# Mutating a minibinder against ribonuclease VapC

An aspartate on a helix of ribonuclease VapC, from Hyphomicrobiales, hydrogen-bonded to the backbone at the start of a 64-residue minibinder. Nearby, the target presented a nonpolar patch bordered by charged side chains. All structures and binding changes described here were predicted by a model, not observed in experiments.

Target sequence: MFIDASAVIASLTGEPEAEIVGAKIDAARTAFAVSPVSLLETVANLARILREDHDTAHARVQEFLRVLDARTVSITPEIGMTAIAAHARYGKGRGHKARLNLGDCFAYACAKQLRVPLLCVGDDFIHTDVKVA

Starting binder: GIWKRLRRLVKRAKREMEETGLSPEEVYEILKRRNPDGSPRDRIFIDAVKFFIEIDEKLRRLRR

Computed backbone of the complex, before any changes:
């Protein structure tokens, strides 16, 4: 299961979606993965929400990953090519309902290349062909 | 599962702090004493409880 930044933030900050995300985490039968891109998004958003520096926010995100035994996968050239194709089809400003930003395109690409469901919050990914958890 | 158990323990620890006046550090030390074997998995879980309490306290202060 690949975990998008939106799901990590919802879990850490107790957003209404945190219970649904938590249930999907507990029901998962596969290992958890994140990427360097989703990690940066998560840390930057958490630092802004908590009004903390990035080092402090990064430490909090690492504790979340430790609990789940999540691995950080590398952004490979193949993932990069898949993210380019996702942006062309689903990208913000491309006329598609999904309206994926650059980070979303990498989350999509990682989930597709790993052949795992994408754990996320919001409506952007449900309009794509990615398997949503 | 582990996530629901974690959140439940965080809620209990916060309630205990409110009732007893213990600090987050004091509750964390109590949890550590109750798991003296120090297994890596138990240590990760106890540390995570502390971090979630700290996040919840930070958000509460910011939302006042």
């Amino acid at each position: 299961m690949f975990i998008d930044a939106s799901a990590v933030i919802a879990s850490l900050t107790g957003e209404p979606e945190a219970e649904i995300v938590g249930a999907k985490i507990d029901a998962a039968r596969t290992a958890f993965a994140v990427s360097p891109v989703s990690l940066l998004e998560t840390v930057a958003n958490l630092a802004r929400i908590l009004r903390e520096d990035h080092d402090t926010a990064h430490a909090r995100v690492q504790e979340f990953l430790r609990v789940l035994d999540a691995r950080t996968v590398s952004i490979t050239p193949e993932i990069g090519m898949t993210a380019i194709a996702a942006h062309a089809r689903y990208g913000k400003g491309r006329g598609h309902k999904a309206r994926l930003n650059l980070g979303d395109c990498f989350a999509y690409a990682c989930a597709k290349q790993l052949r795992v469901p994408l754990l996320c919050v919001g409506d952007d990914f449900i309009h794509t062909d990615v398997k949503v958890a | 599962g582990i996530w629901k158990r974690l959140r439940r323990l965080v809620k209990r620890a916060k309630r205990e702090m409110e009732e007893t006046g213990l600090s987050p550090e004091e509750v964390y030390e109590i949890l550590k004493r109750r798991n003296p074997d120090g297994s890596p998995r138990d240590r990760i879980f106890i540390d995570a409880v502390k971090f979630f309490i700290e996040i919840d306290e930070k958000l509460r202060r910011l939302r006042r």

The binder's first helix met target D26, while its third helix lay along target L12, L50, R60, E63 and V67. Each variant was made from, and compared with, the best design so far, called the template. Mutations always refer to the binder.

## I44->V

I44, in the third helix, rested against target R66 and V67. Shortening it to valine was predicted to be neutral, and the template stayed. Valine reached the same residues, so the missing methyl group probably contributed little.

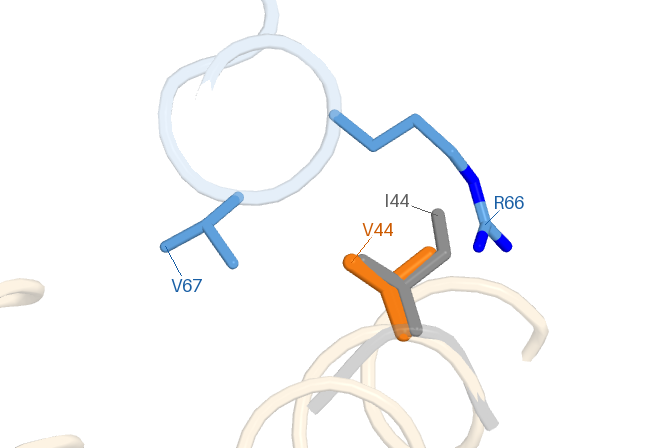
I44->V beside target R66 and V67, with the old side chain gray, the new one orange and target residues blue. Each close-up shows one of several predicted models, with close polar atoms joined by dashes; the description keeps to bonds found in a majority of the models.

## I44->Y

The same isoleucine, against target R66 and V67, next became tyrosine. Computed binding went up sharply, and this variant became the template. Y44 still touched V67 and hydrogen-bonded to the backbone of both residues, although binder R41 lost its bond to V67. A larger side chain with a polar tip may suit this partly polar spot.

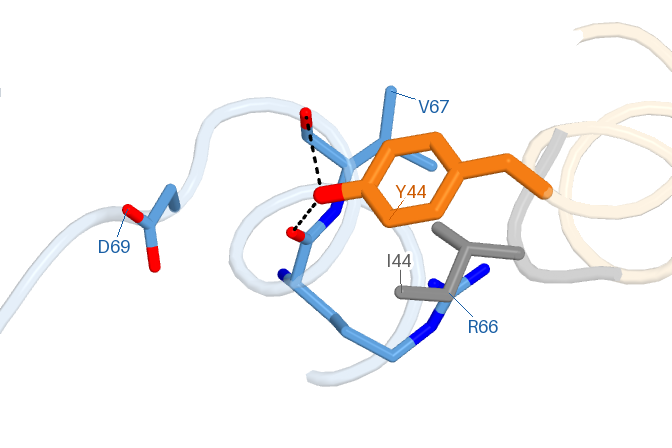
I44->Y with target R66, V67 and D69.

## F52->H/I55->Q

In the third helix, F52 contacted target S11, L12 and F64, and I55 contacted target L12, L50 and R60. Making both polar brought a large predicted loss, and the pair was dropped. The model found no reliable placement for the binder. The nonpolar patch probably lost its cover, though neither mutation could be blamed alone.

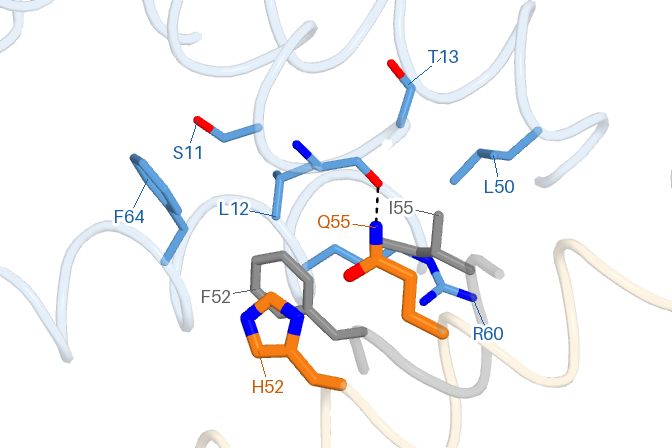
F52->H/I55->Q with target S11, L12, T13, L50, R60 and F64.

## F52->Y

Tyrosine added a hydroxyl to the ring lying against target S11, L12 and F64. This was computed to be strongly unfavorable, so F52 stayed. With no dependable bound structure, the cause was unclear; the hydroxyl may have been hard to accommodate in this template.

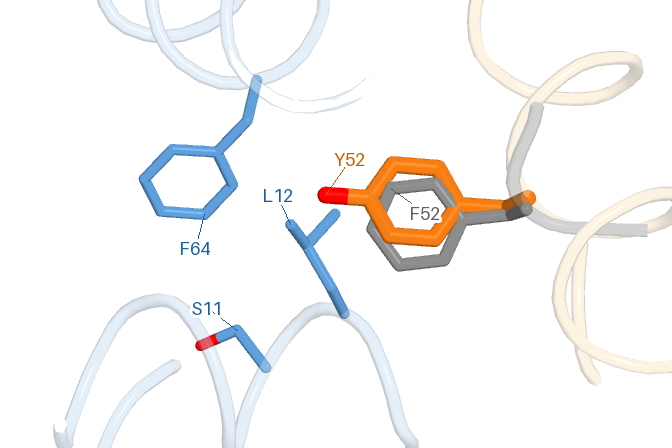
F52->Y with target S11, L12 and F64.

## L62->M

L62, near the end of the third helix, touched target L50 and R51. With methionine there, computed binding went down steeply, and leucine was retained. M62 kept both partners, but distant contacts vanished, including binder F52 with target F64. The local contacts did not explain so large a loss.

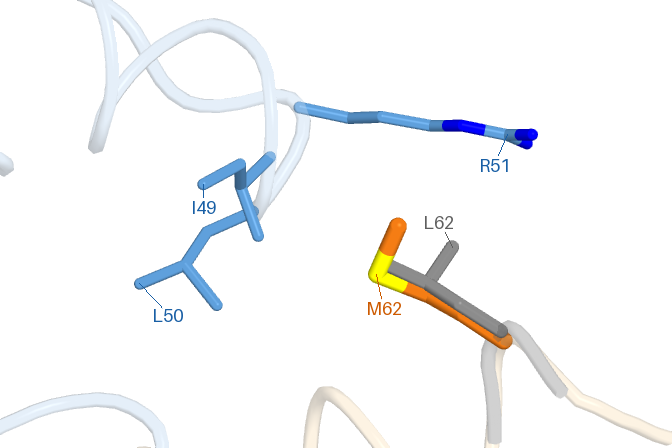
L62->M with target I49, L50 and R51.

## L6->F/K58->A

L6, in the first helix, touched target F64. K58, in the third, leaned on target L50 and formed a salt bridge with target E52, close to the like charge of target R60. The variant was much less likely to bind, by the model, and was discarded. Binder F6 met target V67 instead, and A58 only grazed target L50. Either the added bulk or the lost bridge could have been responsible.

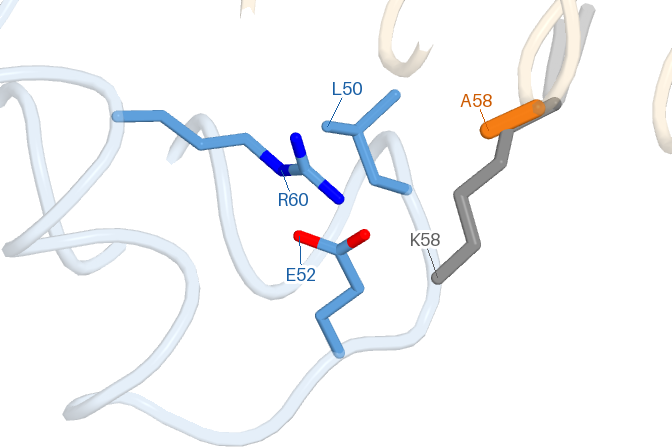
K58->A with target L50, E52 and R60.

## F51->H

F51 lay in the third helix against target A59, R60 and E63. Histidine gave a predicted gain and was carried forward. It stayed against R60 and E63 and added a hydrogen bond to R60. A polar ring probably suits these charged neighbors better than a purely hydrophobic one.

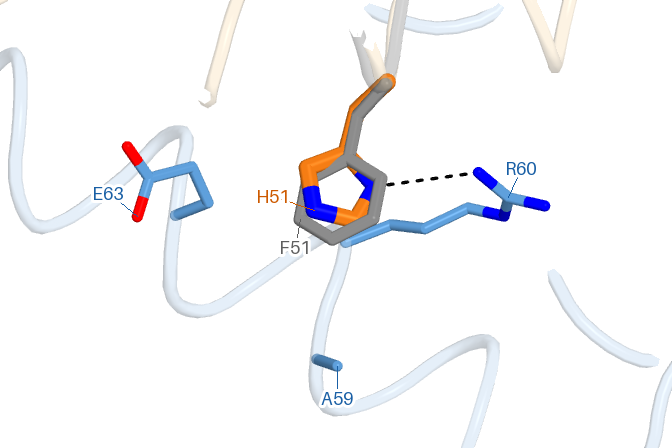
F51->H with target A59, R60 and E63.

## F52->Y, alongside H51

F52, still contacting target S11, L12 and F64, was again changed to tyrosine. This time the mutation was predicted to be neutral, and the template was unchanged. Y52 hydrogen-bonded to target S11 but lost F64, perhaps an even trade. Only binder position 51 differed from the earlier attempt, suggesting that tolerance for the hydroxyl depended on that neighbor.

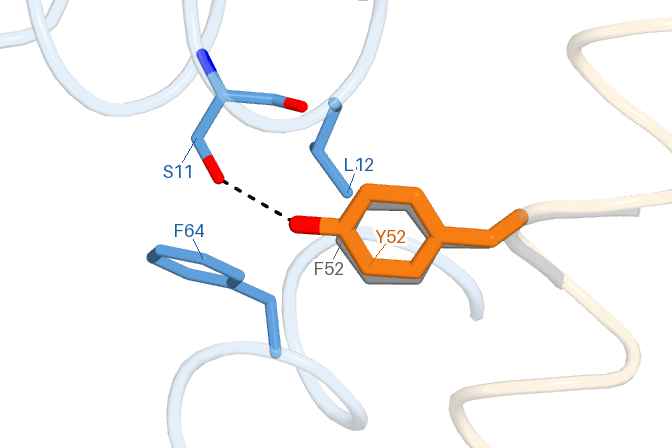
F52->Y with target S11, L12 and F64.

## I2->V/I55->A

I2 bonded through its backbone to target D26, while I55 spanned target L12, L50 and R60. Shrinking both was predicted to be deleterious, and neither change was kept. V2 scarcely reached the target, and A55 retained only L50. A looser fit at either site could explain the loss.

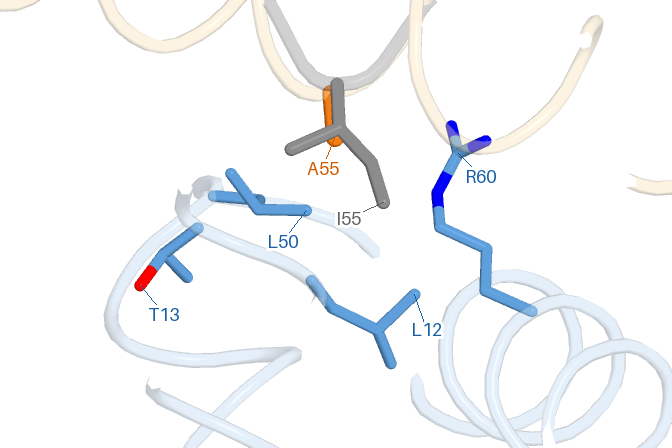
I55->A with target L12, T13, L50 and R60.

## L59->N

L59, in the third helix, sat against target T13 and L50. Asparagine made computed binding go down markedly and was set aside. The binder could no longer be placed with confidence. Asparagine is close to leucine in size, so its polarity was the likelier problem.

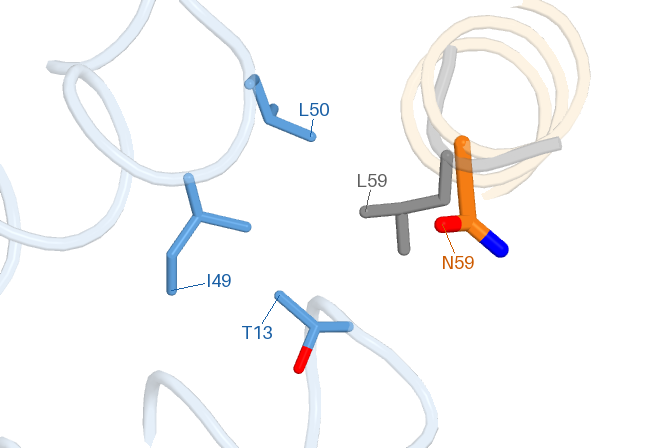
L59->N overlaid on the template's pose, with target T13, I49 and L50.

## E54->K

E54, also in the third helix, formed a salt bridge with target R60. Reversing its charge caused a large predicted loss, so glutamate remained. No trustworthy complex emerged, plausibly because attraction to the arginine had become repulsion.

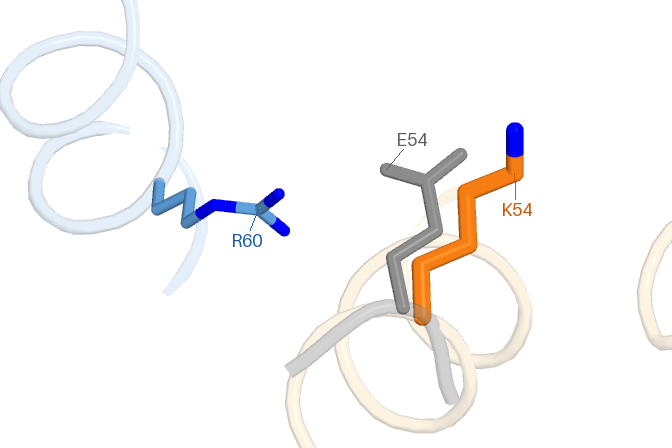
E54->K with target R60.

## G1->F/H51->D

The terminal G1 only brushed target D26, while H51 lay against target R60 and E63, hydrogen-bonding to R60. The pair was computed to be highly unfavorable and was dropped. The binding arrangement was uncertain. Aspartate might have been repelled by E63, but the bulky new terminus could also have mattered.

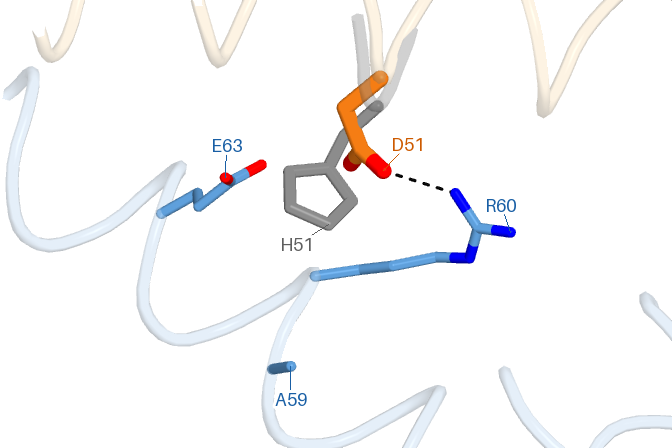
H51->D with target A59, R60 and E63.

## W3->T/H51->D

W3, in the first helix, covered target S11, A18, G22 and F64, and its backbone bonded to target D26. Its mutation was combined with aspartate in place of H51, the partner of target R60 and E63. Computed binding went far down, and the template stood. T3 hydrogen-bonded to G22 and D26 but lost S11, A18 and F64. D51 formed a salt bridge with R60 while sitting near the like-charged E63. The new polar bonds apparently could not offset the lost rings or the repulsion.

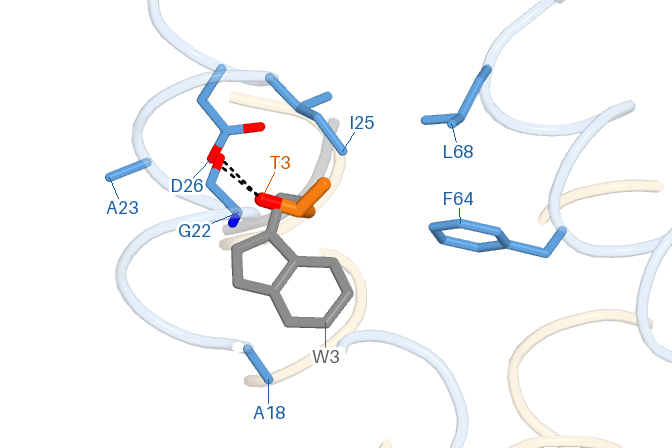
W3->T with target A18, G22, A23, I25, D26, F64 and L68.

## W3->Q

Here W3 alone was replaced, removing the ring that covered target S11, A18, G22 and F64. The model made this variant far less likely to bind, and tryptophan stayed. No convincing bound position was found. As with threonine, a smaller polar side chain probably could not replace the broad indole surface.

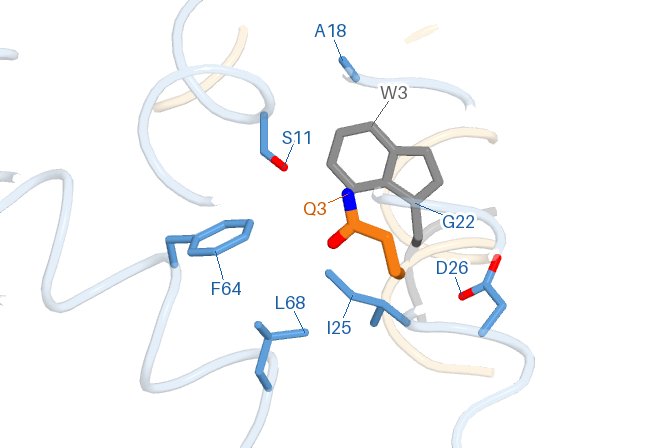
W3->Q with target S11, A18, G22, I25, D26, F64 and L68.

## D47->S/E54->V

In the third helix, D47 sat against the like-charged target E63, and E54 paired with target R60. Removing both acids gave a predicted loss and was not adopted. S47 hydrogen-bonded to E63, V54 merely rested on R60, and binder Y44 lost its hydrogen bonds. The missing salt bridge may have outweighed any relief from repulsion.

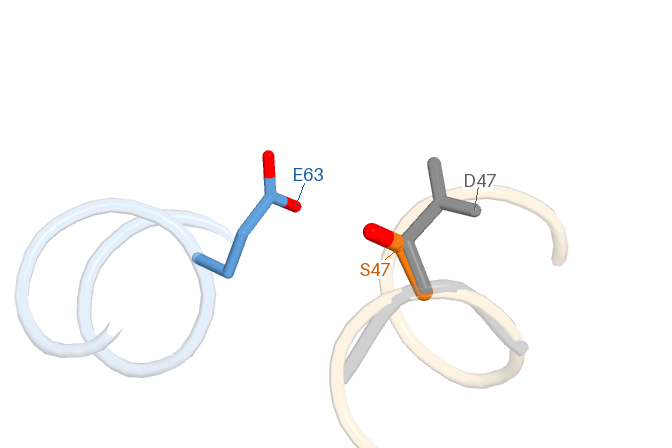
D47->S with target E63.

## R7->M/P40->E

R7, in the first helix, formed a salt bridge with target E19, whereas P40, early in the third, had no lasting target contact. The pair was predicted to be beneficial and became the template. Neither new residue held a steady contact. Binder R41 regained its bond to the backbone of target V67, while Y44 exchanged its hydrogen bonds for close contact with target R66. These shifts did not clearly explain the gain, and neither mutation could claim it alone.

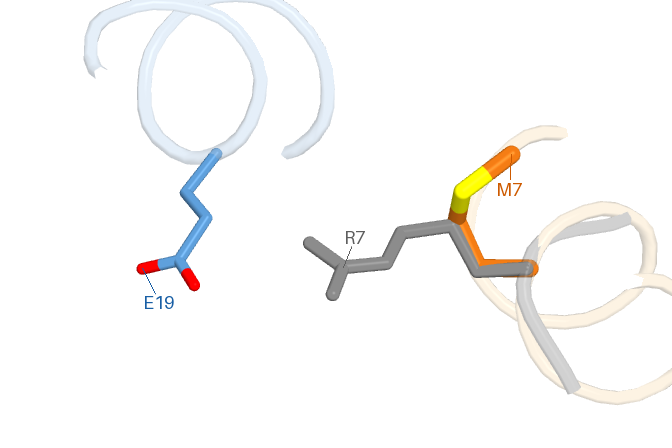
R7->M with target E19.

## F45->M

F45, in the third helix, touched target V67. Methionine left computed binding about level and was not taken up. It kept that contact, suggesting that a nonpolar chain could do the ring's job.

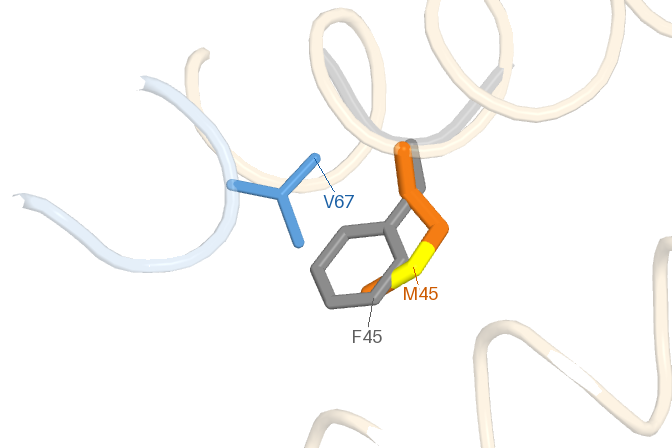
F45->M with target V67.

## E29->Q

E29, in the second helix, had no persistent target contact. Removing its charge was predicted to be neutral, leaving the template as it was. Glutamine also stayed clear of the target, which probably explains the indifference.

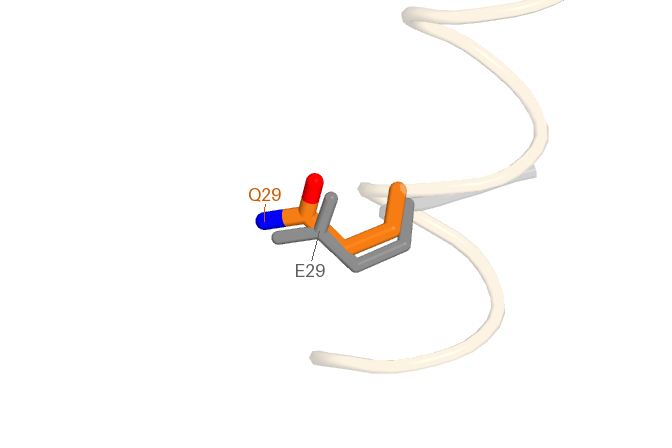
E29->Q, with no target residue close enough to be drawn.

## F52->H

F52, against target S11, L12 and F64, was now changed to histidine on its own. The result was a large predicted loss, and phenylalanine was kept. H52 held on to L12 only. The smaller, more polar ring probably covered the patch poorly.

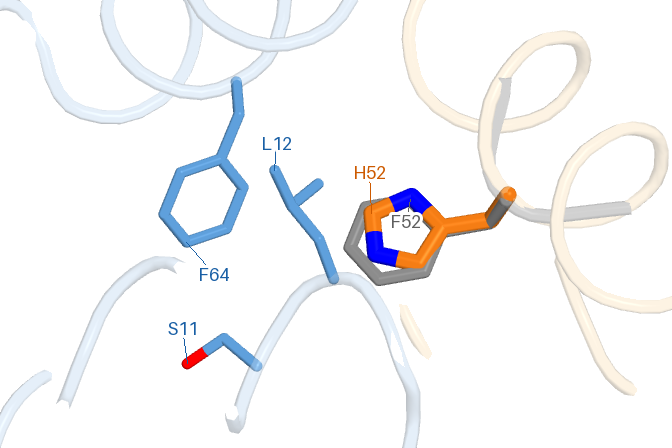
F52->H with target S11, L12 and F64.

## The resulting design

The best design carried R7->M/P40->E/I44->Y/F51->H. It was much more likely to bind than the starting binder, by the model, and its interface was predicted with confidence.

Final binder: GIWKRLMRLVKRAKREMEETGLSPEEVYEILKRRNPDGSERDRYFIDAVKHFIEIDEKLRRLRR

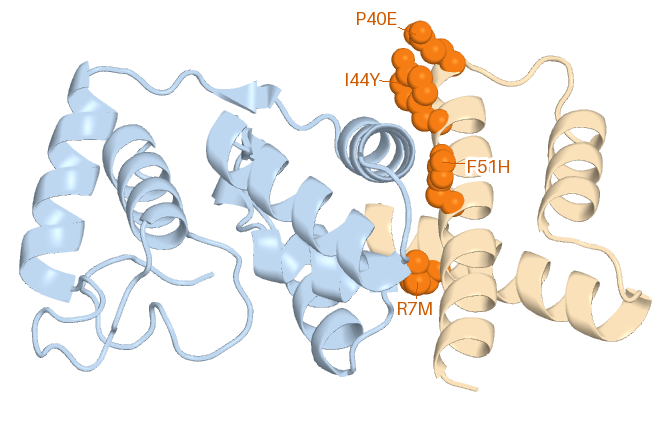
The whole final complex, with the target pale blue, the binder pale orange and side chains that differ from the start as orange spheres.

## What this target wants

The predictions favor a hydrophobic center: binder W3 and F52 over target S11 and F64, with leucines at binder positions 59 and 62 against target L50. Binder I55 appears to belong to this center too, although it was only changed in pairs. The start of the first helix supplies backbone hydrogen bonds to target D26.

Around that center, they favor polar groups matched to their neighbors: histidine at binder position 51 and glutamate at 54 for target R60, and tyrosine at 44 beside target R66. The tyrosine's hydrogen bonds did not persist, so its size may matter as much as its hydroxyl. M7 and E40 were favored together, while binder position 45 accepted methionine.

The predictions argue against smaller polar side chains at binder positions 3, 52 and 59, lysine at 54 and methionine at 62. Tyrosine at 52 was at best neutral, and aspartate at 51 remains suspect, though it was never tried alone.